Client: The target is a capsular biosynthesis protein from bacteria, and the binder is an antibody Fv.
Target sequence: MMDSFKEGGKKFVFDIDGVIALKREDLDYSQAQPNEKMIRIINALHDMGNTIALFTARGYVTGIDWSDVTKDQMERWGVKYDKLIMGKPNADYYVDDKNLNVEQLYDIFEE
Starting heavy and light chains: VH: EVQLVESGGGLVKPGGSLRLSCAASGYNIENYSTHWVRQAPGKGLEWIGYIFADTGYTHYNEKFKTRFTISVDKAKNSAYLQMNSLRAEDTAVYYCTRKHFNGFAFAYWGQGTLVTVSS VL: DIQMTQSPSSLSASVGDRVTITCRASEDIKGEVAWYQQKPGKVPKLLIYDASTLQTGVPSRFSGTGSGTDYTLTISSLQPEDVATYFCQQTWRFPSTFGQGTKLEIK

Predicted starting complex, target first:
Amino acid sequence: MMDSFKEGGKKFVFDIDGVIALKREDLDYSQAQPNEKMIRIINALHDMGNTIALFTARGYVTGIDWSDVTKDQMERWGVKYDKLIMGKPNADYYVDDKNLNVEQLYDIFEE
Amino acid sequence: EVQLVESGGGLVKPGGSLRLSCAASGYNIENYSTHWVRQAPGKGLEWIGYIFADTGYTHYNEKFKTRFTISVDKAKNSAYLQMNSLRAEDTAVYYCTRKHFNGFAFAYWGQGTLVTVSS
Amino acid sequence: DIQMTQSPSSLSASVGDRVTITCRASEDIKGEVAWYQQKPGKVPKLLIYDASTLQTGVPSRFSGTGSGTDYTLTISSLQPEDVATYFCQQTWRFPSTFGQGTKLEIK
């Protein structure tokens, strides 16, 4: 796994809040702060020739369209990505056989 | 039914100010961004900026940032474009828009309001 | 800012003709292209978004294709009611920018 995505040509789907953005207690995503470590990792993956999609639950519960603010924020933070996807179902847990957690990525990139 | 209605256009002298209104109906403006776009006579379309009504967050095209201000009144379900220091080149039809929920394109347009800047 | 270069600036075609209009972006816009129709004296109407997705209520003779920097709007069989100016828009980066338009007339 580790060596294969350093070759490029893989597709990654990243969550935003708690991954690219530091987790917040409230739902005011306009106040979110960047996770600089994760942004460096995402940009490195993109520079290696991987496709990066962002997939967020922002606004799922409330019905509020956070897409412009989110795009603006990713542009301001310099996140290299290929697609922003809204409408991730809000959930307490996500279970997936292809999952990487944040700590695994930090270990791989020695952050 | 989603509707947007602009008002407040008219004739104004160079250096003057004008405030345009965008009345939204059929949806809650608080849940969406409202964008302003203009079209000079016989010309193409030009994006001015947006306001995200829930928080008041704005982003402007740098061309307009010093002279134009976008605001919202959630209670009236309306957005506004304040235009100051108007010039002849600001003569245009001004639209408010709302984008498609599943993308970034503008699915909903008002009928526009004409602003004419002339001596 | 991303420049959108639209061509041709005008064209005339006969009813039933296949019509194509192109847009070139100054950089990769990731398929974030919209196409609008504006009839004389009317407001712009969304036809296509995300390069190829047809807006609800738009006739199926309209289609969009493209990727990277090059995008095309096609009318498969021109109808008299298609007389309009057509605009492309990139929605990938702020400020959002538009092509200068293509005026379509019937011969």
Residues are numbered sequentially along each chain. Every structure here, and every gain, loss or tie, is a computed estimate, not a measurement. Would you keep the heavy-chain Asn31→Gln + Phe52→Leu mutant or drop it?

Consultant: Keep it; binding is predicted to improve, so it becomes the parent sequence. Asn31, in CDR-H1, packs against the target's Ile64 and shares a backbone-to-backbone hydrogen bond with its Asp65. Gln31 keeps only the hydrogen bond. In CDR-H2, Leu52 still covers Ile64, Trp66 and Val69, as Phe52 does. Nearby, heavy-chain Asp54 now packs on Ile64, and Tyr57 on Ser30 and Val69. That extra packing may help, but the two mutations can't be separated.

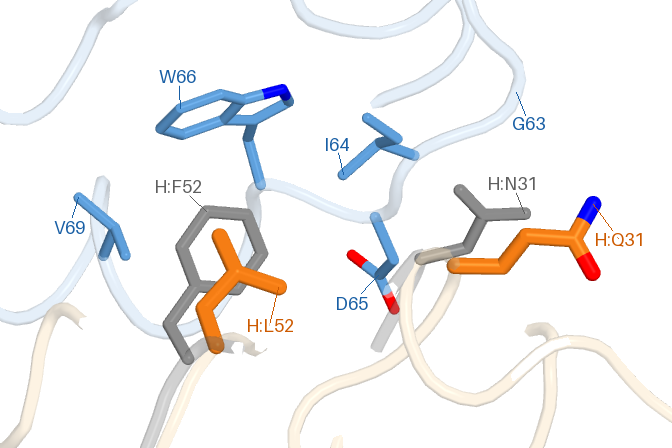
Heavy-chain Asn31→Gln and Phe52→Leu, with the old side chains in gray, the new ones in orange, and the target's Ile64, Asp65, Trp66 and Val69 among the residues in blue. The close-ups each come from a single predicted structure, whose polar contacts are dashed; the discussion ignores those that don't recur across predictions.

Client: I'm worried heavy-chain Lys99→Val + light-chain Phe94→Val might wreck binding. Should I be?

Consultant: Yes, binding is predicted to worsen by a wide margin, so the parent sequence stays. Lys99, in CDR-H3, forms salt bridges with the target's Asp65 and Asp68 and a hydrogen bond to Ser67. Phe94, in CDR-L3, packs on Asp68, Lys71 and Asp72, while its backbone hydrogen-bonds to Glu75. The mutant has no reliable predicted pose, so its new contacts can't be read. Valine has no charge to offer the two aspartates, which probably matters, though both positions change at once.

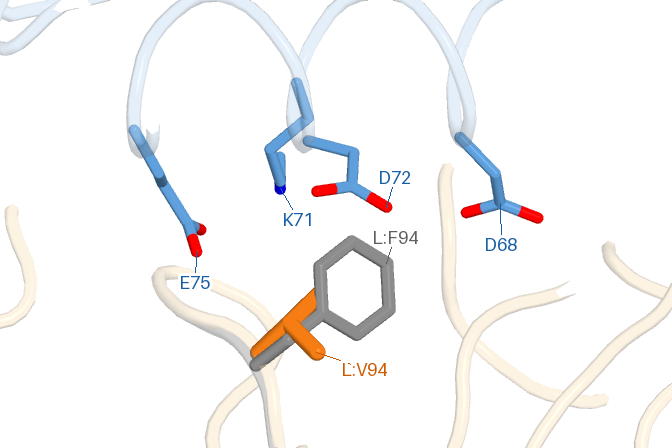
Light-chain Phe94→Val, laid onto the earlier design's pose, beside the target's Asp68, Lys71, Asp72 and Glu75.

Client: Is the heavy-chain Ser33→Asn + light-chain Phe94→Ile mutant a weaker or stronger partner for the target?

Consultant: Weaker, by the prediction, and the parent sequence stays. In CDR-H1, Asn33 keeps Ser33's hydrogen bond and packing with the target's Asp68. Ile94 keeps the backbone hydrogen bond to Glu75 but packs only on Asp72, giving up Asp68 and Lys71. Elsewhere, heavy-chain Tyr57 lets go of Asp72. The smaller, non-aromatic side chain at 94 may cover too little, but Asn33 could share the blame.

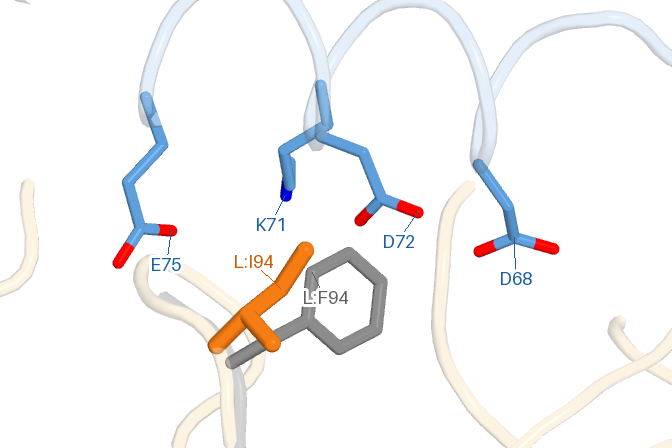
Light-chain Phe94→Ile beside the target's Asp68, Lys71, Asp72 and Glu75.

Client: Heavy-chain Gln31→Leu + His35→Leu: keep or drop?

Consultant: Either way; predicted binding doesn't shift, and the parent sequence stays. Both positions are in CDR-H1. Leu31 regains packing on the target's Ile64 and keeps the backbone hydrogen bond with Asp65. Leu35 loses His35's hydrogen bond to Asp68 and finds no steady contact in its place. Perhaps the greasy contact offsets the lost polar one, or perhaps neither counts for much.

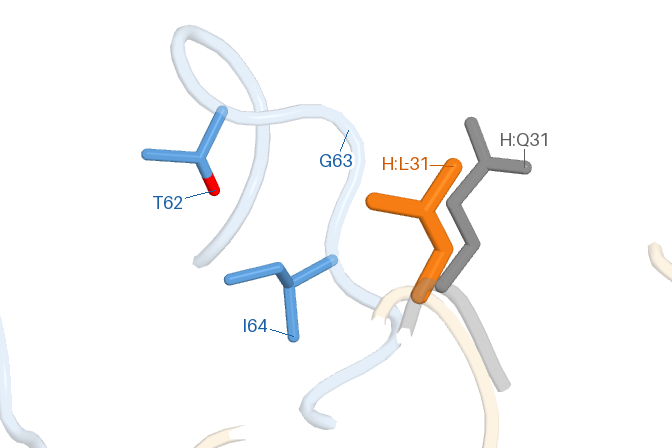
Heavy-chain Gln31→Leu beside the target's Thr62, Gly63 and Ile64.

Client: Might heavy-chain Thr55→Val + Phe104→Trp wreck binding?

Consultant: No, it is predicted to enhance it, and this mutant becomes the parent sequence. In CDR-H2, Val55 packs on the target's Asp28 and Trp66, just as Thr55 does. In CDR-H3, Phe104 packs on Ser67 and Lys71; Trp104 adds Asp68 and Leu84, plus a hydrogen bond to the backbone of Ser67. The larger aromatic covers more surface, and valine is less polar against Trp66. Either could contribute, and this pair can't say which.

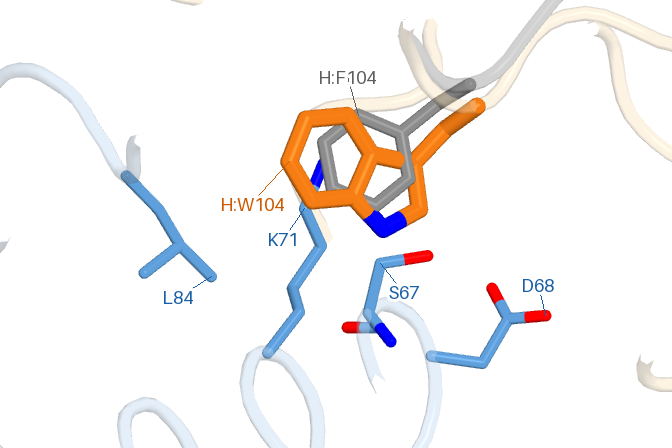
Heavy-chain Phe104→Trp beside the target's Ser67, Asp68, Lys71 and Leu84.

Client: Is the heavy-chain Val55→Arg + light-chain Phe94→Tyr mutant a weaker or stronger partner?

Consultant: Much weaker, by the prediction; the parent sequence stays. Arg55 has no steady contact with the target, where Val55 packs on Asp28 and Trp66. Tyr94 only grazes Asp68, losing Phe94's packing on Lys71 and Asp72 and the backbone hydrogen bond to Glu75. The whole binding pose moves, so these losses may be effects as much as causes. A bulky, charged arginine may simply suit the spot beside Trp66 poorly.

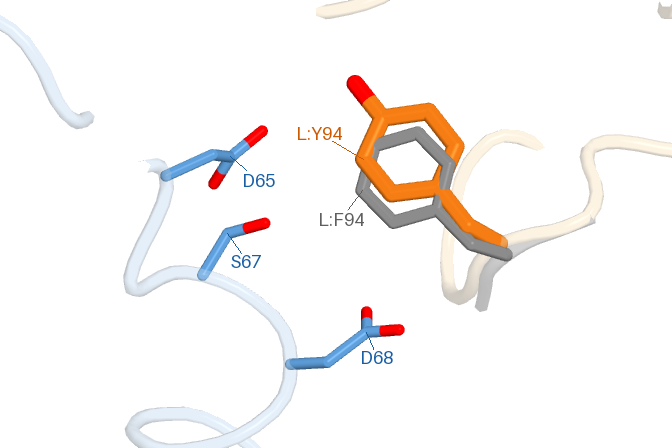
Light-chain Phe94→Tyr, with the old binder laid onto the new pose, beside the target's Asp65, Ser67 and Asp68.

Client: Would you keep heavy-chain Asp54→Tyr + His100→Glu or drop it?

Consultant: Keep it; binding is predicted to improve, and this is the new parent sequence. In CDR-H2, Asp54 packs on the target's Ile64, and Tyr54 reaches Trp66 as well. In CDR-H3, His100 has no steady contact and Glu100 only brushes Asp65. Heavy-chain Phe101 now packs on Gly63 and Ile64, while Lys99 loses its salt bridge with Asp65 but keeps the one with Asp68. A likely reason is the larger nonpolar surface at 54, though Glu100 can't be ruled out.

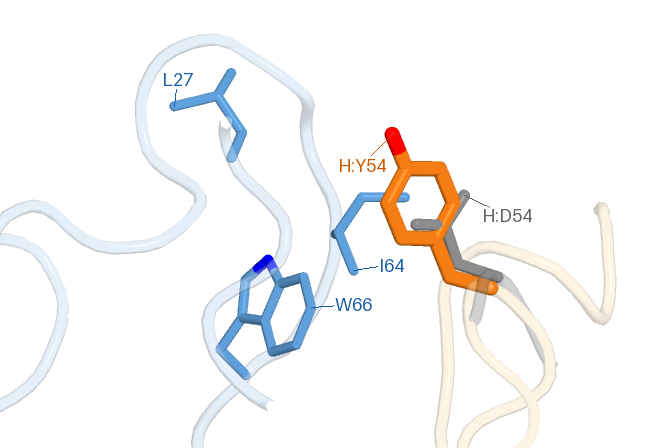
Heavy-chain Asp54→Tyr beside the target's Leu27, Ile64 and Trp66.

Client: I'm worried about heavy-chain Tyr54→Leu + Trp104→Phe. Should I be?

Consultant: No, it is predicted to leave binding alone, and the parent sequence stays. Leu54 packs on the target's Ile64 and Trp66 as Tyr54 does, and Phe104 keeps Trp104's packing on Ser67, Lys71 and Leu84. Nonpolar bulk seems to be enough at both positions. It also suggests that tryptophan at 104 isn't essential to the earlier gain.

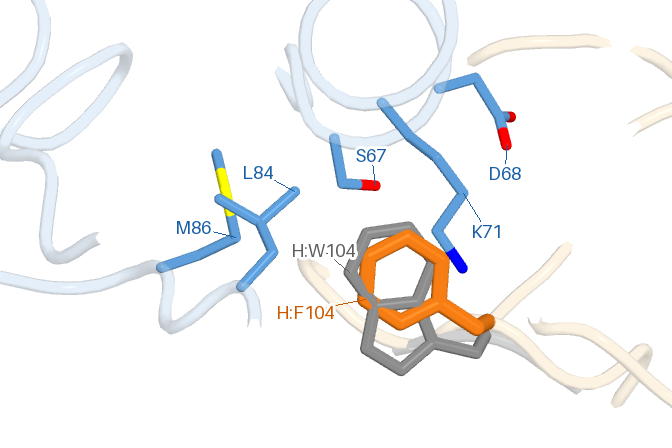
Heavy-chain Trp104→Phe beside the target's Ser67, Asp68, Lys71, Leu84 and Met86.

Client: Is the heavy-chain His35→Lys + Tyr50→Phe mutant weaker or stronger?

Consultant: Apparently neither; the prediction is a tie, and the parent sequence stays. Lys35 replaces His35's hydrogen bond to the target's Asp68 with a salt bridge. In CDR-H2, Tyr50 packs on Asp68 and hydrogen-bonds to that residue's backbone and to Asp72; Phe50 loses both hydrogen bonds but packs on Asp68 and Val69. Meanwhile, Lys99 trades its salt bridge with Asp68 for one with Asp65. The new charge pairing may make up for the lost hydrogen bonds.

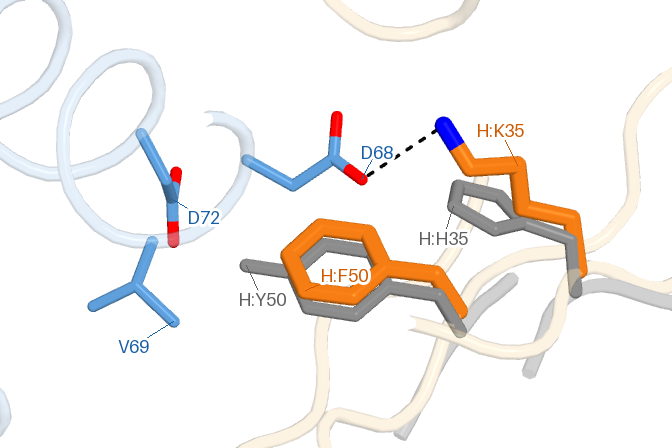
Heavy-chain His35→Lys and Tyr50→Phe beside the target's Asp68, Val69 and Asp72.

Client: Heavy-chain Trp104→Tyr + light-chain Phe94→Tyr: keep or drop?

Consultant: Either way; predicted binding holds level, and the parent sequence stays. Tyr104 gives up packing on the target's Ser67, Lys71 and Leu84 for a hydrogen bond to Lys83. Tyr94 still packs on Lys71, Asp72 and Glu75, keeps its backbone hydrogen bond to Glu75, and adds hydrogen bonds to Asp68. Tyrosine is aromatic like phenylalanine, which may be why it fits here. That makes Arg55 the likelier culprit in the earlier mutant that also carries Tyr94.

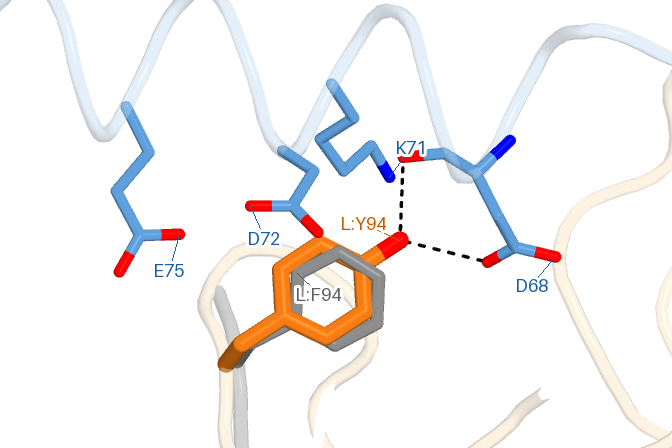
Light-chain Phe94→Tyr beside the target's Asp68, Lys71, Asp72 and Glu75.

Client: Might heavy-chain Lys99→Tyr + light-chain Phe94→Met wreck binding?

Consultant: Yes, binding is predicted to worsen greatly, and the parent sequence stays. Tyr99 packs on the target's Asp68 but has neither Lys99's salt bridge with it nor the hydrogen bond to Ser67. Met94 packs only on Asp72, losing Asp68, Lys71, Glu75 and the backbone hydrogen bond. An uncharged ring can't replace lysine's positive charge beside an aspartate, though Met94 may add to the damage.

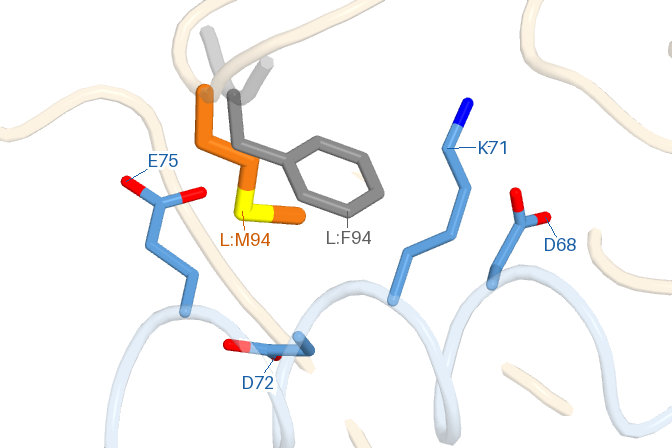
Light-chain Phe94→Met beside the target's Asp68, Lys71, Asp72 and Glu75.

Client: Is heavy-chain Tyr50→Phe + Trp104→Glu a weaker or stronger partner?

Consultant: Neither, by the prediction, and the parent sequence stays. Phe50 again swaps Tyr50's hydrogen bonds for packing on the target's Asp68 and Val69. Glu104 has no steady contact, so Trp104's packing on Ser67, Lys71 and Leu84 disappears. Light-chain Glu32 also loses its salt bridge with Lys71, though the backbone of light-chain Trp92 gains a hydrogen bond there. The contacts don't fully explain why so much loss costs so little.

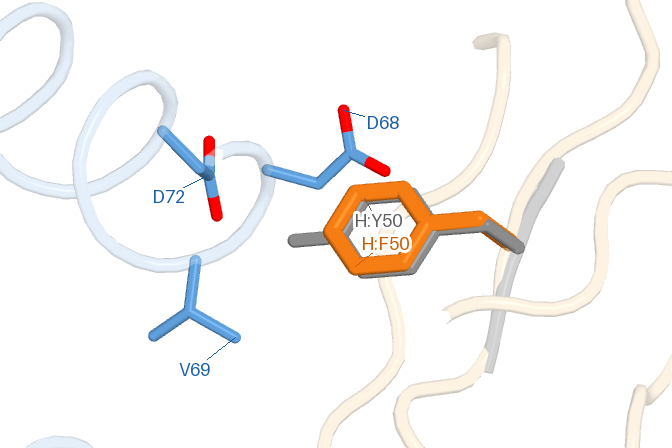
Heavy-chain Tyr50→Phe beside the target's Asp68, Val69 and Asp72.

Client: Would you keep heavy-chain Tyr57→Ser + Trp104→Arg or drop it?

Consultant: Either way; no shift is predicted, and the parent sequence stays. In CDR-H2, Tyr57 packs on the target's Ser30, Val69 and Asp72 and hydrogen-bonds to Asp72 and Arg76. The much smaller Ser57 only grazes Ser30 and Val69. Arg104 swaps Trp104's packing for a hydrogen bond to the backbone of Leu84. On the contacts alone a loss would be expected, so the tie remains unexplained.

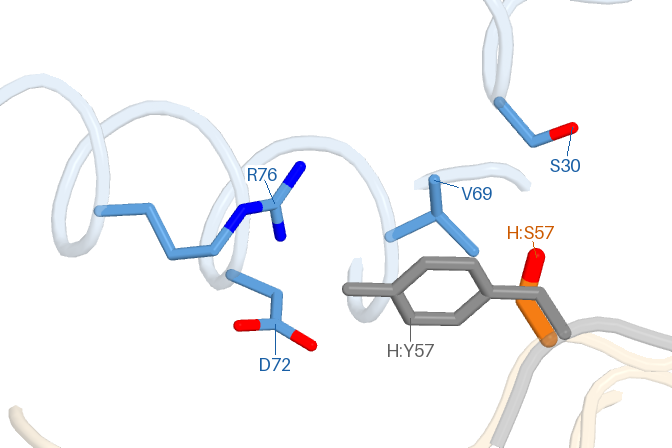
Heavy-chain Tyr57→Ser beside the target's Ser30, Val69, Asp72 and Arg76.

Client: I'm worried heavy-chain Lys99→Leu + Gly103→Leu might wreck binding. Should I be?

Consultant: Yes, a large loss is predicted, and the parent sequence stays. Leu99 barely meets the target's Asp68, without Lys99's salt bridge or its hydrogen bond to Ser67. Gly103 only grazes Asp65 and Ser67, and Leu103 has no steady contact. The pose shifts, and Phe101 leaves Gly63 and Ile64. The missing positive charge is a plausible cause, but added bulk at 103 could also disturb the loop.

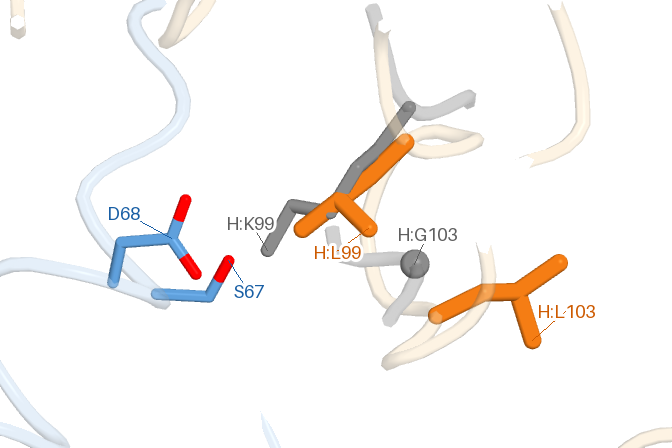
Heavy-chain Lys99→Leu and Gly103→Leu beside the target's Ser67 and Asp68.

Client: Is heavy-chain Tyr50→Phe + Tyr54→Leu weaker or stronger?

Consultant: Apparently neither, as predicted, and the parent sequence stays. Phe50 makes the same trade as before, hydrogen bonds for packing on the target's Asp68 and Val69. Leu54 keeps Ile64 but lets go of Trp66. Both replacements remain nonpolar, which may be what these positions mainly ask for.

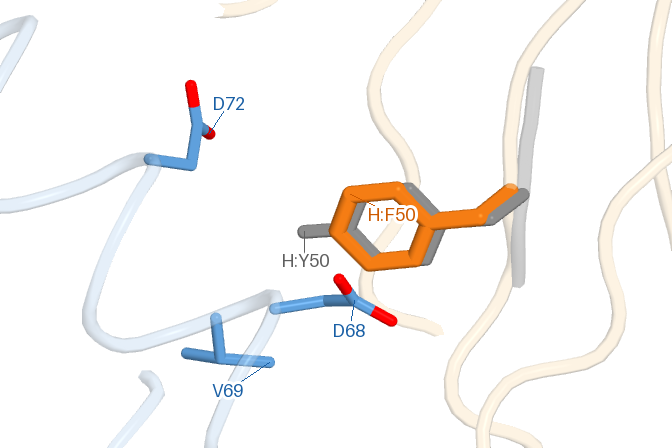
Heavy-chain Tyr50→Phe beside the target's Asp68, Val69 and Asp72.

Client: Heavy-chain Tyr50→His + Val55→Ile: keep or drop?

Consultant: Drop it; binding is predicted to suffer, and the parent sequence stays. His50 still packs on the target's Asp68 but loses Tyr50's hydrogen bonds to that residue's backbone and to Asp72. Ile55 keeps Val55's contacts with Asp28 and Trp66. Around them, Gln31 leaves Ile64 and Tyr57 stops packing on Asp72. Since Phe50 is tolerated without those hydrogen bonds, their loss alone is a poor explanation; histidine's smaller, more polar ring may fit less well.

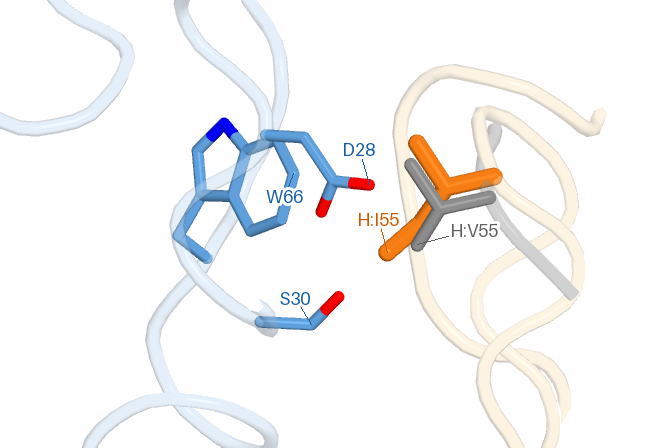
Heavy-chain Val55→Ile beside the target's Asp28, Ser30 and Trp66.

Client: Might heavy-chain Ser33→Tyr + light-chain Trp92→Leu wreck binding?

Consultant: Yes, binding is predicted to worsen, and the parent sequence stays. Ser33 makes one hydrogen bond to the target's Asp68. Tyr33 touches far more, packing on Asp65, Trp66, Asp68 and Val69 and hydrogen-bonding to the backbone from Asp65 through Val69. But Tyr50 loses its hydrogen bonds, and in CDR-L3 Leu92 gives up Trp92's packing on Tyr81 and Asp82. The bulk at 33 may crowd its neighbors, so more contacts don't guarantee a better prediction.

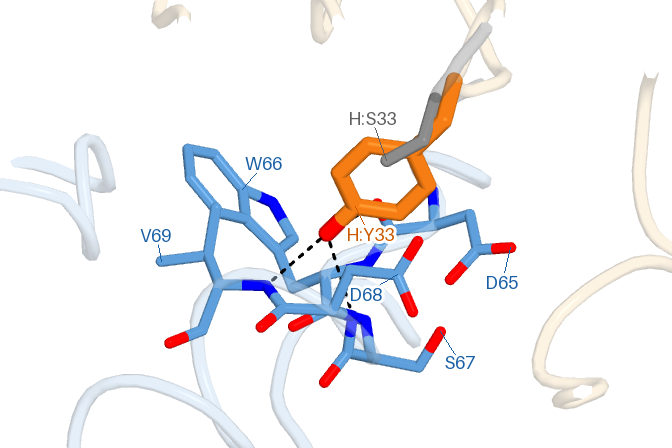
Heavy-chain Ser33→Tyr beside the target's Asp65, Trp66, Ser67, Asp68 and Val69.

Client: Is heavy-chain Lys99→Ser + light-chain Phe94→Leu a weaker or stronger partner?

Consultant: Far weaker, by the prediction, and the parent sequence stays. Lys99's salt bridge with the target's Asp68 and Phe94's packing on Asp68, Lys71, Asp72 and Glu75 are both at stake. No trustworthy pose emerges for the mutant, so what replaces them is unknown. Serine carries no charge and leucine no aromatic ring; either change, or both, could be responsible.

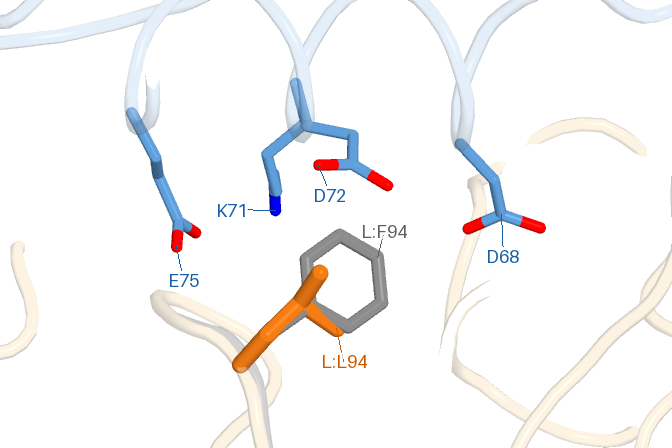
Light-chain Phe94→Leu, laid onto the earlier design's pose, beside the target's Asp68, Lys71, Asp72 and Glu75.

Client: Which sequence is the overall best?

Consultant: The parent sequence that still stands, with heavy-chain Gln31, Leu52, Tyr54, Val55, Glu100 and Trp104. It is predicted to bind far better than the starting design.
Best heavy and light chains: VH: EVQLVESGGGLVKPGGSLRLSCAASGYNIEQYSTHWVRQAPGKGLEWIGYILAYVGYTHYNEKFKTRFTISVDKAKNSAYLQMNSLRAEDTAVYYCTRKEFNGWAFAYWGQGTLVTVSS VL: DIQMTQSPSSLSASVGDRVTITCRASEDIKGEVAWYQQKPGKVPKLLIYDASTLQTGVPSRFSGTGSGTDYTLTISSLQPEDVATYFCQQTWRFPSTFGQGTKLEIK

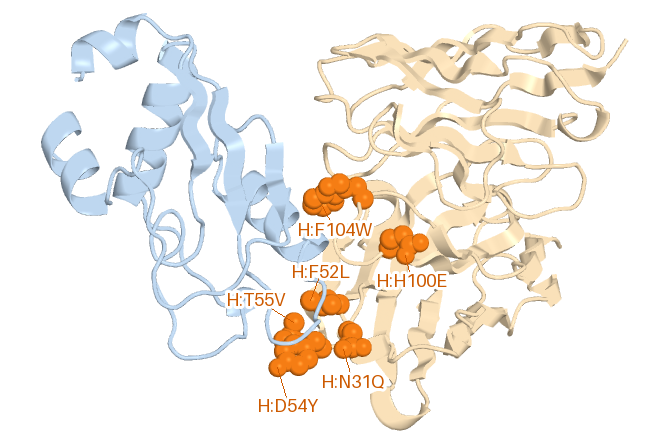
The whole final complex, with the target in pale blue, the binder in pale orange, and the side chains that differ from the start as orange spheres.

Client: What does this target want from a binder?

Consultant: The predictions favor a positive charge at heavy-chain 99, facing the target's Asp68. Valine, tyrosine, leucine and serine there all come with large predicted losses, though never as single mutations. At light-chain 94 they favor an aromatic: phenylalanine serves, and tyrosine holds level in one mutant, while valine, isoleucine, methionine and leucine appear only in losing pairs.

Heavy-chain 52, 54 and 55 face a nonpolar patch around Ile64 and Trp66. Leucine suits 52, tyrosine or leucine suits 54, and valine suits 55, where arginine is best avoided. Heavy-chain 33 seems best left as a small serine, and light-chain 92 as tryptophan, though the evidence for both is shared with other mutations.

Other positions look forgiving. Heavy-chain 104 tolerates aromatic and even charged side chains, 35 tolerates leucine or lysine, 31 accepts glutamine or leucine, and 57 accepts serine. At 50, phenylalanine matches tyrosine, while histidine is suspect. So protect the lysine and the light-chain aromatic first, keep the Ile64 and Trp66 patch covered with nonpolar side chains, and don't judge a mutation by its number of contacts alone.